User: What is the target, and where does the binder sit on it?

Advisor: The target is MraZ, a bacterial transcriptional regulator. The site combines strands, loops and helices, with hydrophobic patches bordered by charged side chains. All the structures and effects on binding described here come from computational prediction, not from experiment.

User: Here is the target sequence: MFIGEYQHNLDSKGRLAIPAKFRDRLIGGAIITRGLDHCLFVFTLKEWEVLAQKLIALPLAQSNSRAFVRLMLAGAMDVEIDKQGRILTPDYLRKYAGLKKQVAIAGLYNRIEIWDSEKWQDYKNKTEGSSDEIAEKLGELGI

And here is the starting design, an 88-residue minibinder: GRERRRERERLLAQARKIDKLMDKALDKAEEKIKKGKDPAEIFFKLFEAYNLFLIFLLQIIQKFPEDAEEVEELGESVTRRFWSRLFS

Predicted complex (target, then binder):
Amino acid sequence: MFIGEYQHNLDSKGRLAIPAKFRDRLIGGAIITRGLDHCLFVFTLKEWEVLAQKLIALPLAQSNSRAFVRLMLAGAMDVEIDKQGRILTPDYLRKYAGLKKQVAIAGLYNRIEIWDSEKWQDYKNKTEGSSDEIAEKLGELGI
Amino acid sequence: GRERRRERERLLAQARKIDKLMDKALDKAEEKIKKGKDPAEIFFKLFEAYNLFLIFLLQIIQKFPEDAEEVEELGESVTRRFWSRLFS
């Protein structure tokens, strides 16, 4: 499981240091792809296979559901951690996420998320101010 | 101090409340899927709340590292339930 929050910088080639706590589970390869809310998702190969099988099995009658599946599957790229503990973030994914120099790296249990630091701060401010709102959203969704 | 302790207790109580509500939301989601609702549509409706909850938990861990073990267990448990129950 990935747990924690870190702030790192992209280098001039778009390489990003992975927090030391997260590196061992990414040895042997990882998958980087488009995430929701214009961030990037990073999975271990094992977690990616599980997720991909679940997504493929969905009865995708709706265009929103198909768009989500295509967004994640088609954007996926294999990456490896180099000897300096860095991954190379593909240019098309950096553009999708609006990544600048400063990025946030968040461990969210079954995945890592990579965000532009300013967007991440804005997103966190939404969650910190909305804990009761999260509870209301769960109730109001009729789920 | 006293203010920090009150904030800590409030945030932990909110995390436990949201955890219980997530469980109830998953129960209702399973009912709706049995009635023919699109599982992918239900996933999108729940995913934002689930993701916001995980980020809320990370903020608690950063602010109150002394509670990290309890909060990490909540996040692990809700993650396991969300991904296994919604697509089972």
């Amino acid at each position: 499981m990935f747990i924690g929050e870190y702030q790192h910088n992209l280098d001039s080639k778009g390489r990003l240091a992975i927090p030391a706590k997260f590196r061992d589970r990414l040895i042997g390869g990882a998958i980087i792809t488009r995430g929701l809310d214009h961030c990037l998702f990073v999975f271990t190969l094992k977690e990616w296979e599980v997720l991909a099988q679940k997504l493929i099995a969905l009865p995708l009658a709706q265009s929103n559901s198909r768009a989500f599946v295509r967004l994640m599957l088609a954007g996926a790229m294999d990456v490896e951690i180099d000897k300096q503990g860095r991954i190379l973030t593909p240019d098309y994914l950096r553009k999708y996420a609006g990544l600048k120099k400063q990025v946030a790296i968040a461990g969210l249990y079954n995945r890592i998320e990579i965000w532009d630091s300013e967007k991440w701060q804005d997103y966190k401010n939404k969650t910190e101010g909305s804990s009761d709102e999260i509870a209301e959203k769960l109730g109001e969704l009729g789920i | 101090g006293r203010e920090r302790r009150r904030e800590r207790e409030r945030l932990l109580a909110q995390a436990r409340k949201i955890d219980k509500l997530m469980d109830k939301a998953l129960d209702k989601a399973e009912e709706k899927i049995k009635k023919g609702k699109d599982p992918a549509e239900i996933f999108f409706k729940l995913f934002e709340a689930y993701n916001l909850f995980l980020i809320f938990l990370l903020q608690i861990i950063q602010k109150f590292p002394e509670d990290a073990e309890e909060v990490e267990e909540l996040g692990e448990s809700v993650t396991r339930r969300f991904w296994s129950r919604l697509f089972s």

How do they fit together?

Advisor: The binder has three helices. The second runs through the site, meeting the target's Leu36, Phe41 and Leu108. The first lies along the target's C-terminal stretch, and the third reaches its Met1 and Tyr109. Each step makes changes to the best binder so far, called the parent.

User: What does A25G+K28R+N51R do?

Advisor: It outperforms the starting design in silico and becomes the parent. In helix 2, the binder's Asn51 hydrogen-bonds to the target's Arg111. The longer Arg51 forms salt bridges with the target's Asp37 and Glu113 and bonds to its Leu36 backbone, which plausibly outweighs having a like charge nearby in Arg111. In helix 1, Arg28 adds a hydrogen bond to the target's Leu141 backbone, while Gly25 loosens a contact with its Ile143. No single change can take the credit.

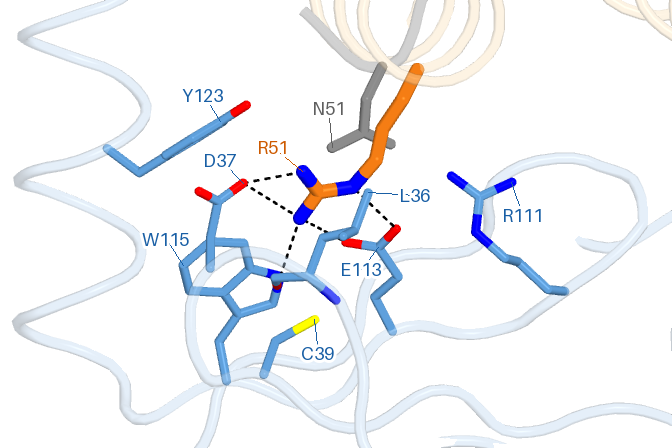
N51R beside the target's Leu36, Asp37, Arg111 and Glu113, with the old side chain gray, the new one orange and target residues blue. Dashes in these pictures mark polar contacts in a single prediction; the text counts only contacts that most of the models share.

User: What about L54S+F87L?

Advisor: This pair is superior by the score, so both changes carry forward. The binder's Leu54 rests against the target's Leu108 and Tyr109. Ser54 keeps the first contact and hydrogen-bonds to the target's Arg111, so a small polar group may suit this boundary between greasy and charged surface. In helix 3, replacing Phe87 with leucine shifts that contact from the target's Lys54 and Leu58 to its Val50, Leu51 and Lys54.

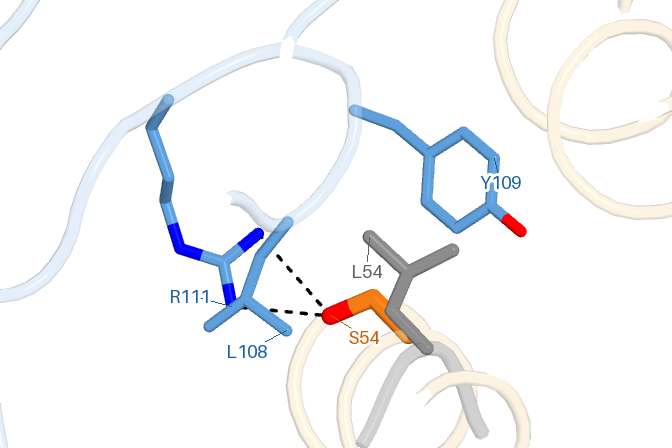
L54S with the target's Leu108, Tyr109 and Arg111.

User: How does L46F+R51G+I55V fare?

Advisor: It is expected to be a weaker binder, and the parent stays. Glycine has no side chain, so the binder's position 51 loses its salt bridges and its bond to the target's Leu36, a likely cause. Nearby, Val55 touches more of the target, including Trp120, and Phe46 trades the target's Leu141 for Leu138 and Ile143.

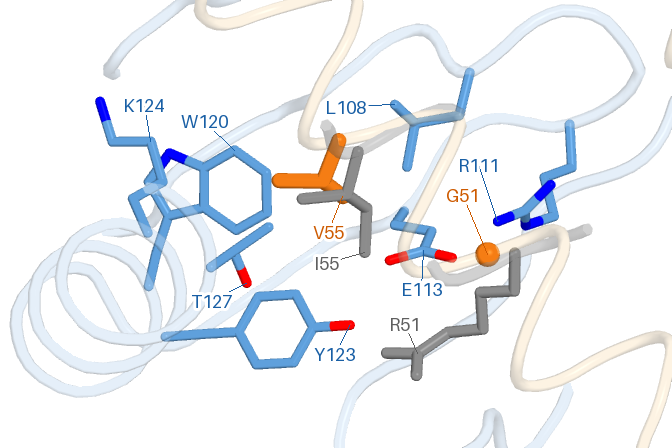
R51G and I55V near the target's Leu108, Arg111, Glu113 and Tyr123.

User: And K32F+P39I+K45E?

Advisor: That variant underperforms badly in silico and is dropped. The binder's Lys32 bonds to the target's Leu141 backbone, whereas Phe32 finds no lasting partner. Reversing the charge at binder position 45 swaps a salt bridge with the target's Glu140 for one with Lys137, and Ile39 touches the target's Leu58 instead of Pro59. Losing both lysines near the target's tail may hurt, though removing the proline could also disturb the start of helix 2.

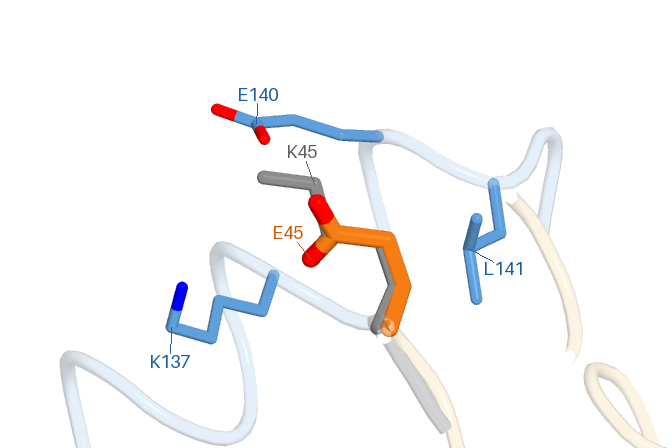
K45E with the target's Lys137, Glu140 and Leu141.

User: What happens with E41D+Q59L+Q62L?

Advisor: The result is predicted to be a stronger binder and is the new parent. The binder's Glu41 only grazes the target's Ser65. The shorter Asp41 hydrogen-bonds to the target's Ser63 and Ser65 and to the Asn64 and Ser65 backbone, as aspartate often does near the start of a helix. Further along binder helix 2, Leu59 settles against the target's Lys124, and Leu62 stays against its Glu5 without glutamine's hydrogen bond. Any of these could contribute.

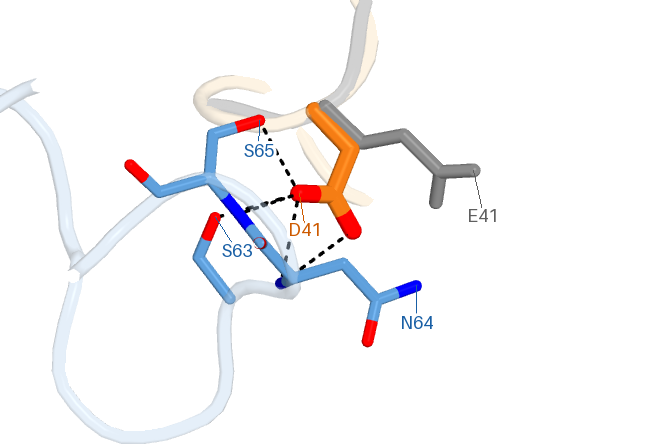
E41D with the target's Ser63, Asn64 and Ser65.

User: What does L46I+L58I+E72Y give?

Advisor: It is inferior by the score and is not kept. The binder's Ile46 and Tyr72 retain the old partners, the target's Leu141 and Ile3. Ile58 stays on the target's Leu108 but leaves Gly4 for Ile3 and Tyr109. Isoleucine branches close to the backbone and may fit helix 2 less well than leucine, but the contacts show no clear cause.

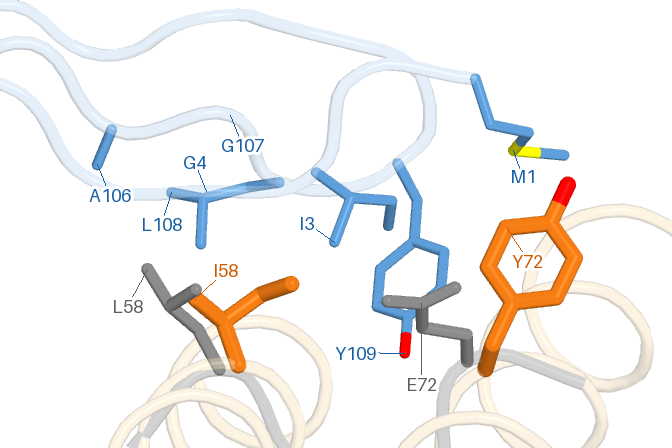
L58I and E72Y near the target's Ile3, Gly4, Leu108 and Tyr109.

User: How about E7L+E76D?

Advisor: It ties with the parent in silico, so the parent stands. In helix 1, Leu7 removes a negative charge near the target's Glu128 but makes no stable contact. In helix 3, Asp76 touches the target's Met1 just as glutamate does. Both positions seem peripheral.

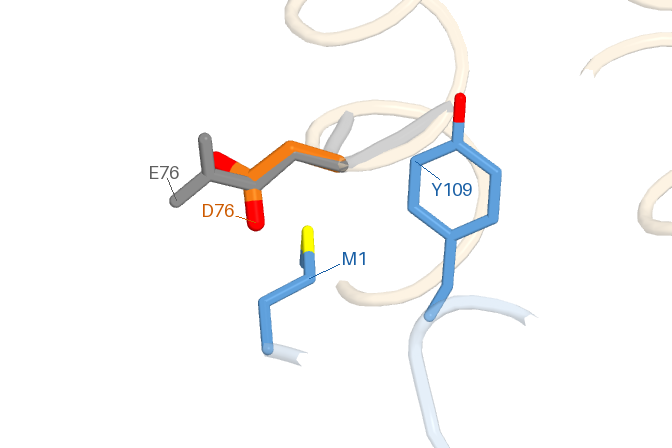
E76D with the target's Met1 and Tyr109.

User: And I18N+K45H?

Advisor: Binding is expected to be about the same, and neither change is adopted. The binder's Asn18 keeps isoleucine's contacts with the target's Ser131 and Ile134 and adds a hydrogen bond to the serine. His45 stays beside the target's Glu140 and Leu141, hydrogen-bonding to the glutamate. With the partners preserved, these polar replacements appear tolerated.

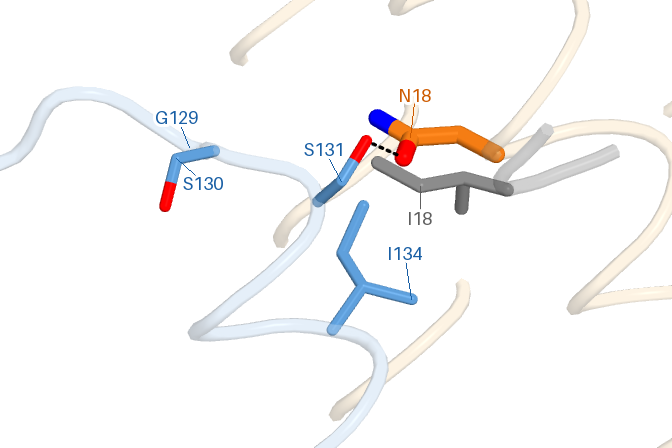
I18N with the target's Ser131 and Ile134.

User: What comes of R51K+L58I+E72Q?

Advisor: It is far inferior by the score and is discarded. The contacts explain little: the binder's Lys51 keeps the salt bridges to the target's Asp37 and Glu113 and the bond to Leu36, though it no longer lies against Arg111. Gln72 still meets the target's Ile3, and Ile58 shifts as before. Arginine's broad, flat tip may matter beyond its charge, but L58I appears in both this loss and an earlier one.

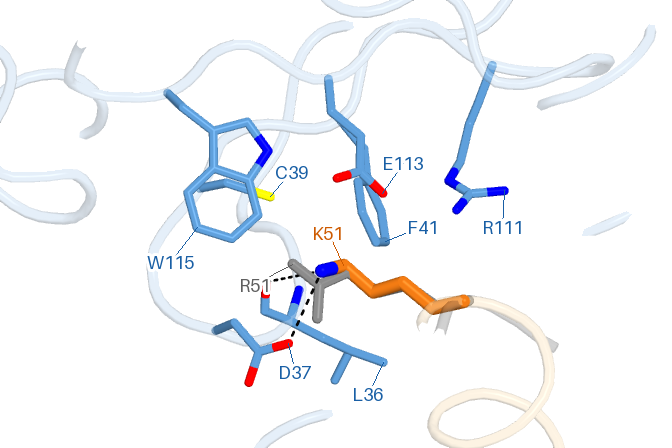
R51K with the target's Leu36, Asp37, Arg111 and Glu113.

User: What about D41Y+E72Y+E76L?

Advisor: The score is essentially level, leaving the parent in place. The binder's Tyr41 gives up all of aspartate's hydrogen bonds to the target's Ser63 to Ser65 segment. In helix 3, Tyr72 adds the target's Tyr109 to its Ile3 contact, and Leu76 stays on Met1. Either the aspartate's bonds count for less than their appearance suggests, or the added hydrophobic contact compensates.

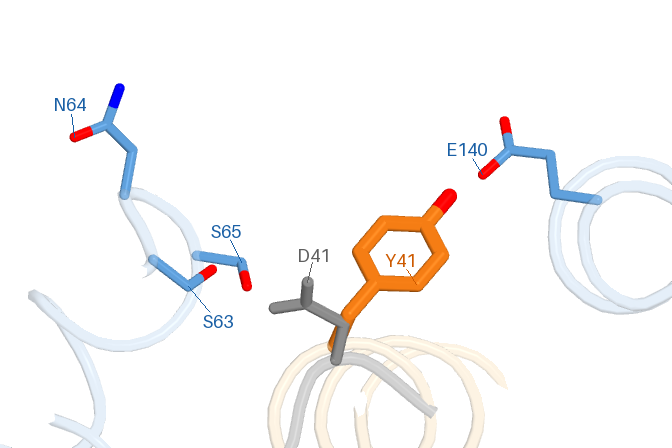
D41Y with the target's Ser63, Asn64, Ser65 and Glu140.

User: How does D41E+R51N+T79S compare?

Advisor: It underperforms in silico, so the parent remains. Back at binder position 51, asparagine bonds to the target's Arg111 but forms no salt bridges with Asp37 and Glu113. The binder's Glu41 keeps the bonds to the target's serine side chains and loses those to the backbone. Ser79, lacking threonine's methyl group, lets go of the target's Met1 and only brushes Tyr109. All three changes thin the interface.

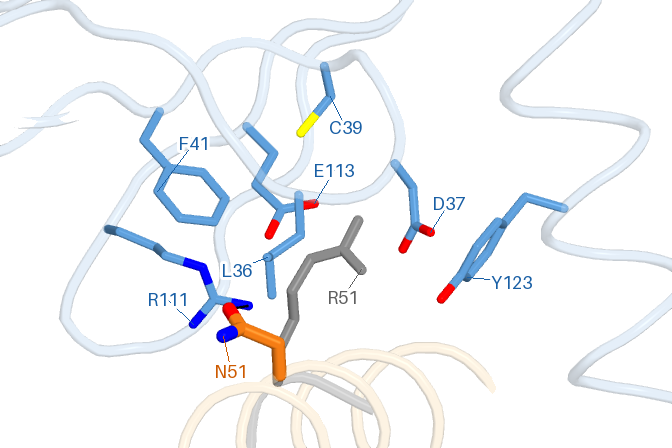
R51N with the target's Leu36, Asp37, Arg111 and Glu113.

User: And R51M+I55F+T79I?

Advisor: Weaker binding is predicted, and the variant is set aside. The binder's Met51 lies against the target's Leu36, Phe41 and Arg111 as arginine does, but makes none of its polar bonds, suggesting that filling the space is not enough. The bulkier Phe55 leaves the target's Leu108 for Trp120, Lys124 and Thr127 while keeping Tyr123, and Ile79 loses the target's Met1. These could also contribute.

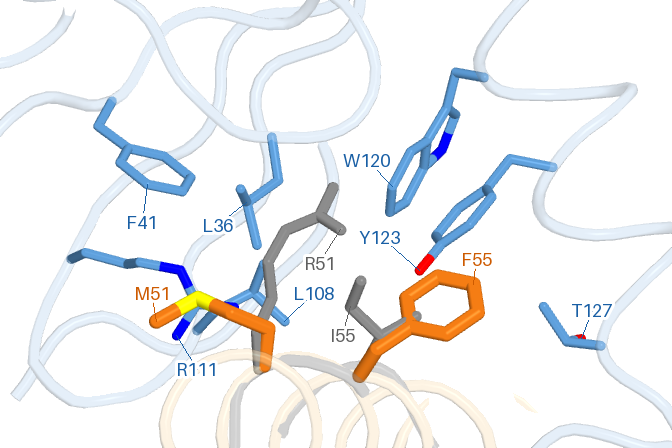
R51M and I55F among the target's Leu36, Phe41, Leu108, Trp120 and Tyr123.

User: What does K32R+F44L+Y50H do?

Advisor: It performs about as well as the parent in silico and does not replace it. The binder's Leu44 keeps the target's Ser65 and Phe68 but no longer reaches Leu36, so a smaller hydrophobic group seems adequate. Arg32 loses the bond to the target's Leu141, and His50 only skims its Asn110. That lysine's bond therefore looks dispensable, and is unlikely to explain the large loss in the K32F step alone.

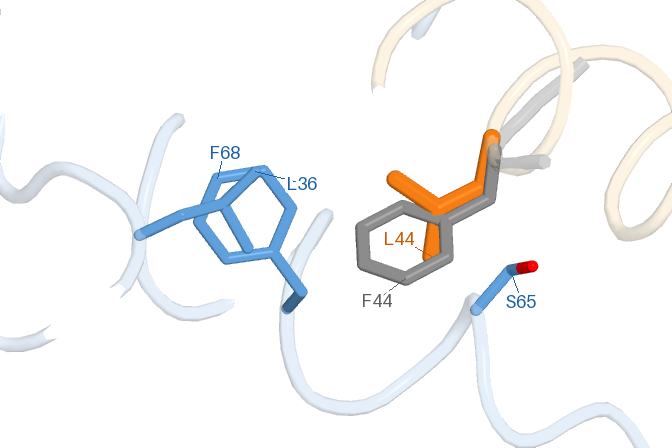
F44L with the target's Leu36, Ser65 and Phe68.

User: How about I18L+R51N?

Advisor: The pair is inferior by the score and is dropped. The binder's Leu18 keeps the target's Ser131 and Ile134 and adds Ala135, while Asn51 again lacks the salt bridges and backbone bond. Since position 18 appears to accept even asparagine, losing the binder's arginine is the likelier cause.

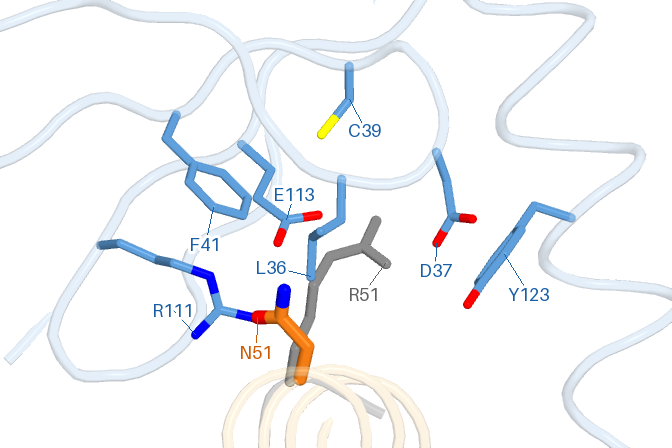
R51N beside the target's Asp37, Phe41, Arg111 and Glu113.

User: What happens with F47P+E48R?

Advisor: This is expected to be a much weaker binder, so the parent holds. The binder's Phe47 sits on the target's Leu36 and Phe41. Proline loses both contacts and, unable to donate a backbone hydrogen bond, probably distorts helix 2. Arg48 also replaces the partner of the target's Lys137 with a like charge, ending that salt bridge.

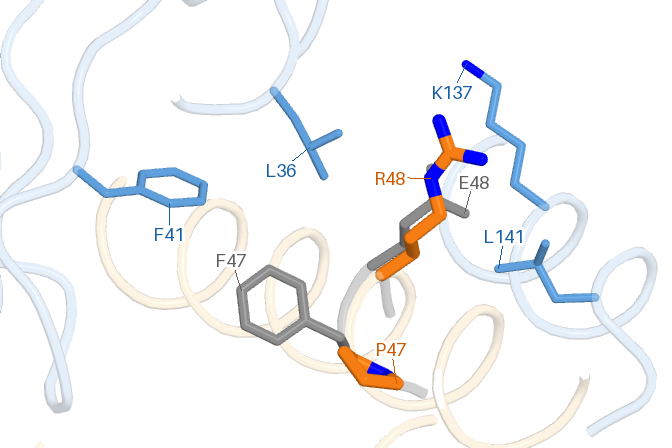
F47P and E48R with the target's Leu36, Phe41, Lys137 and Leu141.

User: And L46F+E48Q+E76I?

Advisor: It is on a par with the parent by the score and is not carried forward. The binder's Gln48 also loses the salt bridge to the target's Lys137. Phe46 adds a contact with the target's Leu138, and Ile76 adds one with Tyr109. Unless those gains mask a cost, the bridge is minor, which points to the proline or the charge reversal in the previous step.

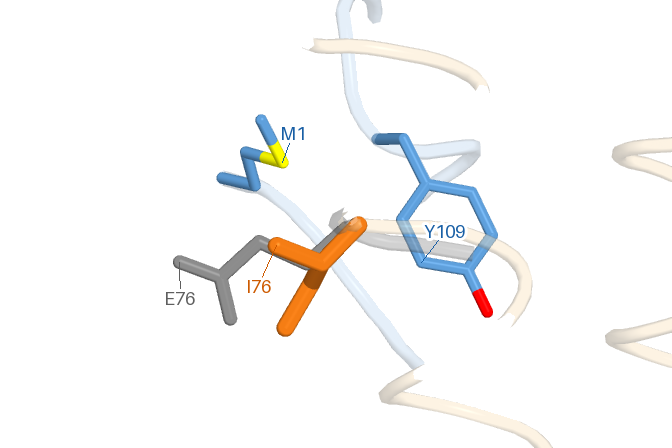
E76I with the target's Met1 and Tyr109.

User: What does L21W+D41H+R51W give?

Advisor: It falls far short of the parent in silico and is rejected. No reliable bound arrangement emerges, so new contacts cannot be described. The old side chains reach the target's Ile143, its Ser63 to Ser65 segment, and its Asp37 and Glu113, respectively. A rigid, uncharged tryptophan plausibly fits poorly at binder position 51, but the other changes may share the blame.

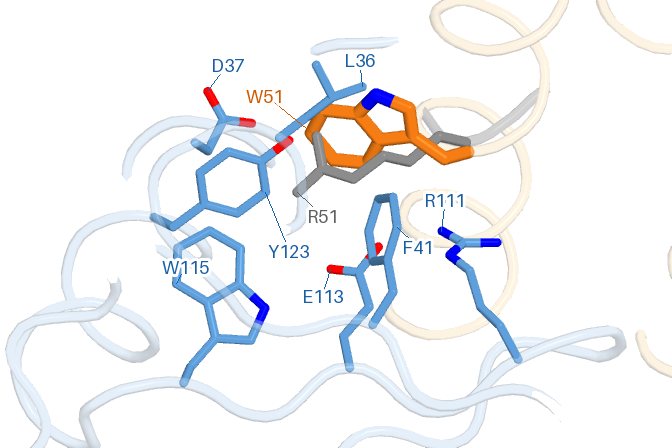
R51W, with the variant laid onto the parent's pose, near the target's Leu36, Asp37, Arg111 and Glu113.

User: How does I42L+A49F+E76L fare?

Advisor: It underperforms in silico, and the parent is kept. The binder's Leu42 loses isoleucine's contact with the target's Leu141. Phe49 reaches the target's Leu138 and Leu141, where alanine meets only Leu138, while the binder's Arg28 loses its hold on Leu141. The large ring may crowd the target's tail. Leu76, which adds the target's Tyr109, is a lesser suspect because it also occurs in a neutral step.

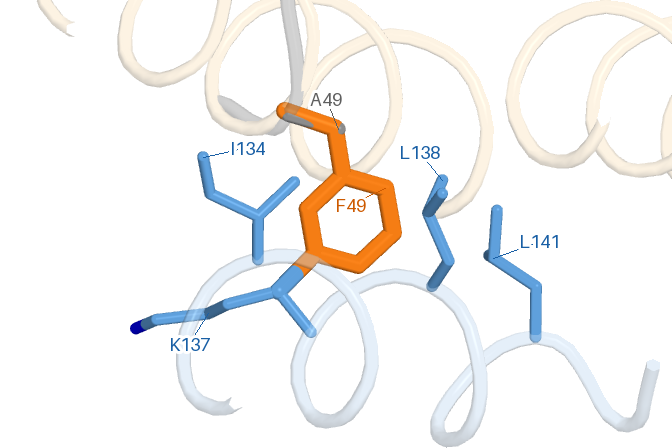
A49F with the target's Ile134, Lys137, Leu138 and Leu141.

User: What about K32V+K45R+R51A?

Advisor: Much weaker binding is expected, and these changes are dropped. The prediction cannot place this variant with any certainty. Valine cannot make the binder Lys32's bond to the target's Leu141, and alanine cannot form Arg51's salt bridges, while Arg45 conserves the charge near the target's Glu140. Losing Arg51 fits the earlier pattern, though glycine there accompanies a smaller loss, so the other changes may matter too.

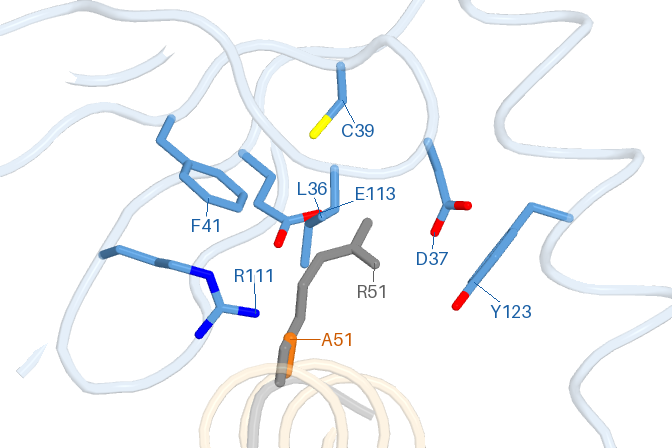
R51A, with the variant laid onto the parent's pose, near the target's Leu36, Asp37, Arg111 and Glu113.

User: Which design comes out best overall?

Advisor: The one carrying A25G+K28R+E41D+N51R+L54S+Q59L+Q62L+F87L. It is far superior to the start by the score, and its interface is predicted with confidence.

Its sequence is: GRERRRERERLLAQARKIDKLMDKGLDRAEEKIKKGKDPADIFFKLFEAYRLFSIFLLLIILKFPEDAEEVEELGESVTRRFWSRLLS

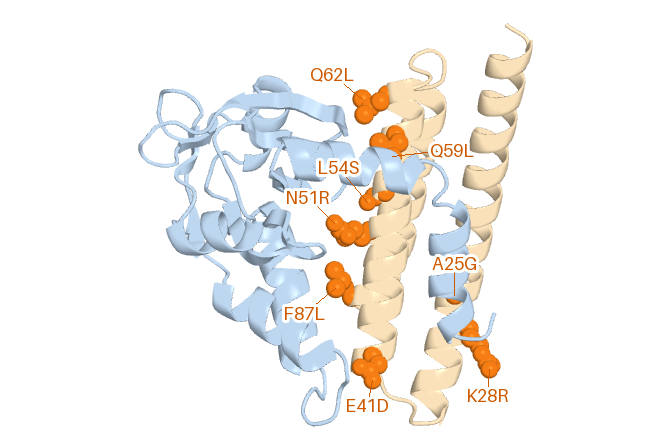
The whole final complex, with the target pale blue, the binder pale orange and side chains that differ from the start as orange spheres.

User: So what does this target want from a binder?

Advisor: The predictions most consistently favor arginine at binder position 51, bridging the target's Asp37 and Glu113 and bonding to its Leu36 backbone. Every variant that replaces it does worse, even with lysine, although each carries other changes too.

Around it, they favor hydrophobic side chains on helix 2: Phe47 against the target's Leu36 and Phe41, phenylalanine or leucine at 44 against its Phe68, and Ile55 and Leu58 against its Leu108. The binder's small polar Ser54, backbone-bonding Arg28, Asp41 and leucines at 59, 62 and 87 all arrive in favorable groups, so their individual worth is uncertain. Binder positions 7, 18 and 76 look permissive.

The predictions argue against proline within helix 2, isoleucine at binder position 58, a bulky ring at 49, and charge reversals at 45 and 48, again judging from combined changes.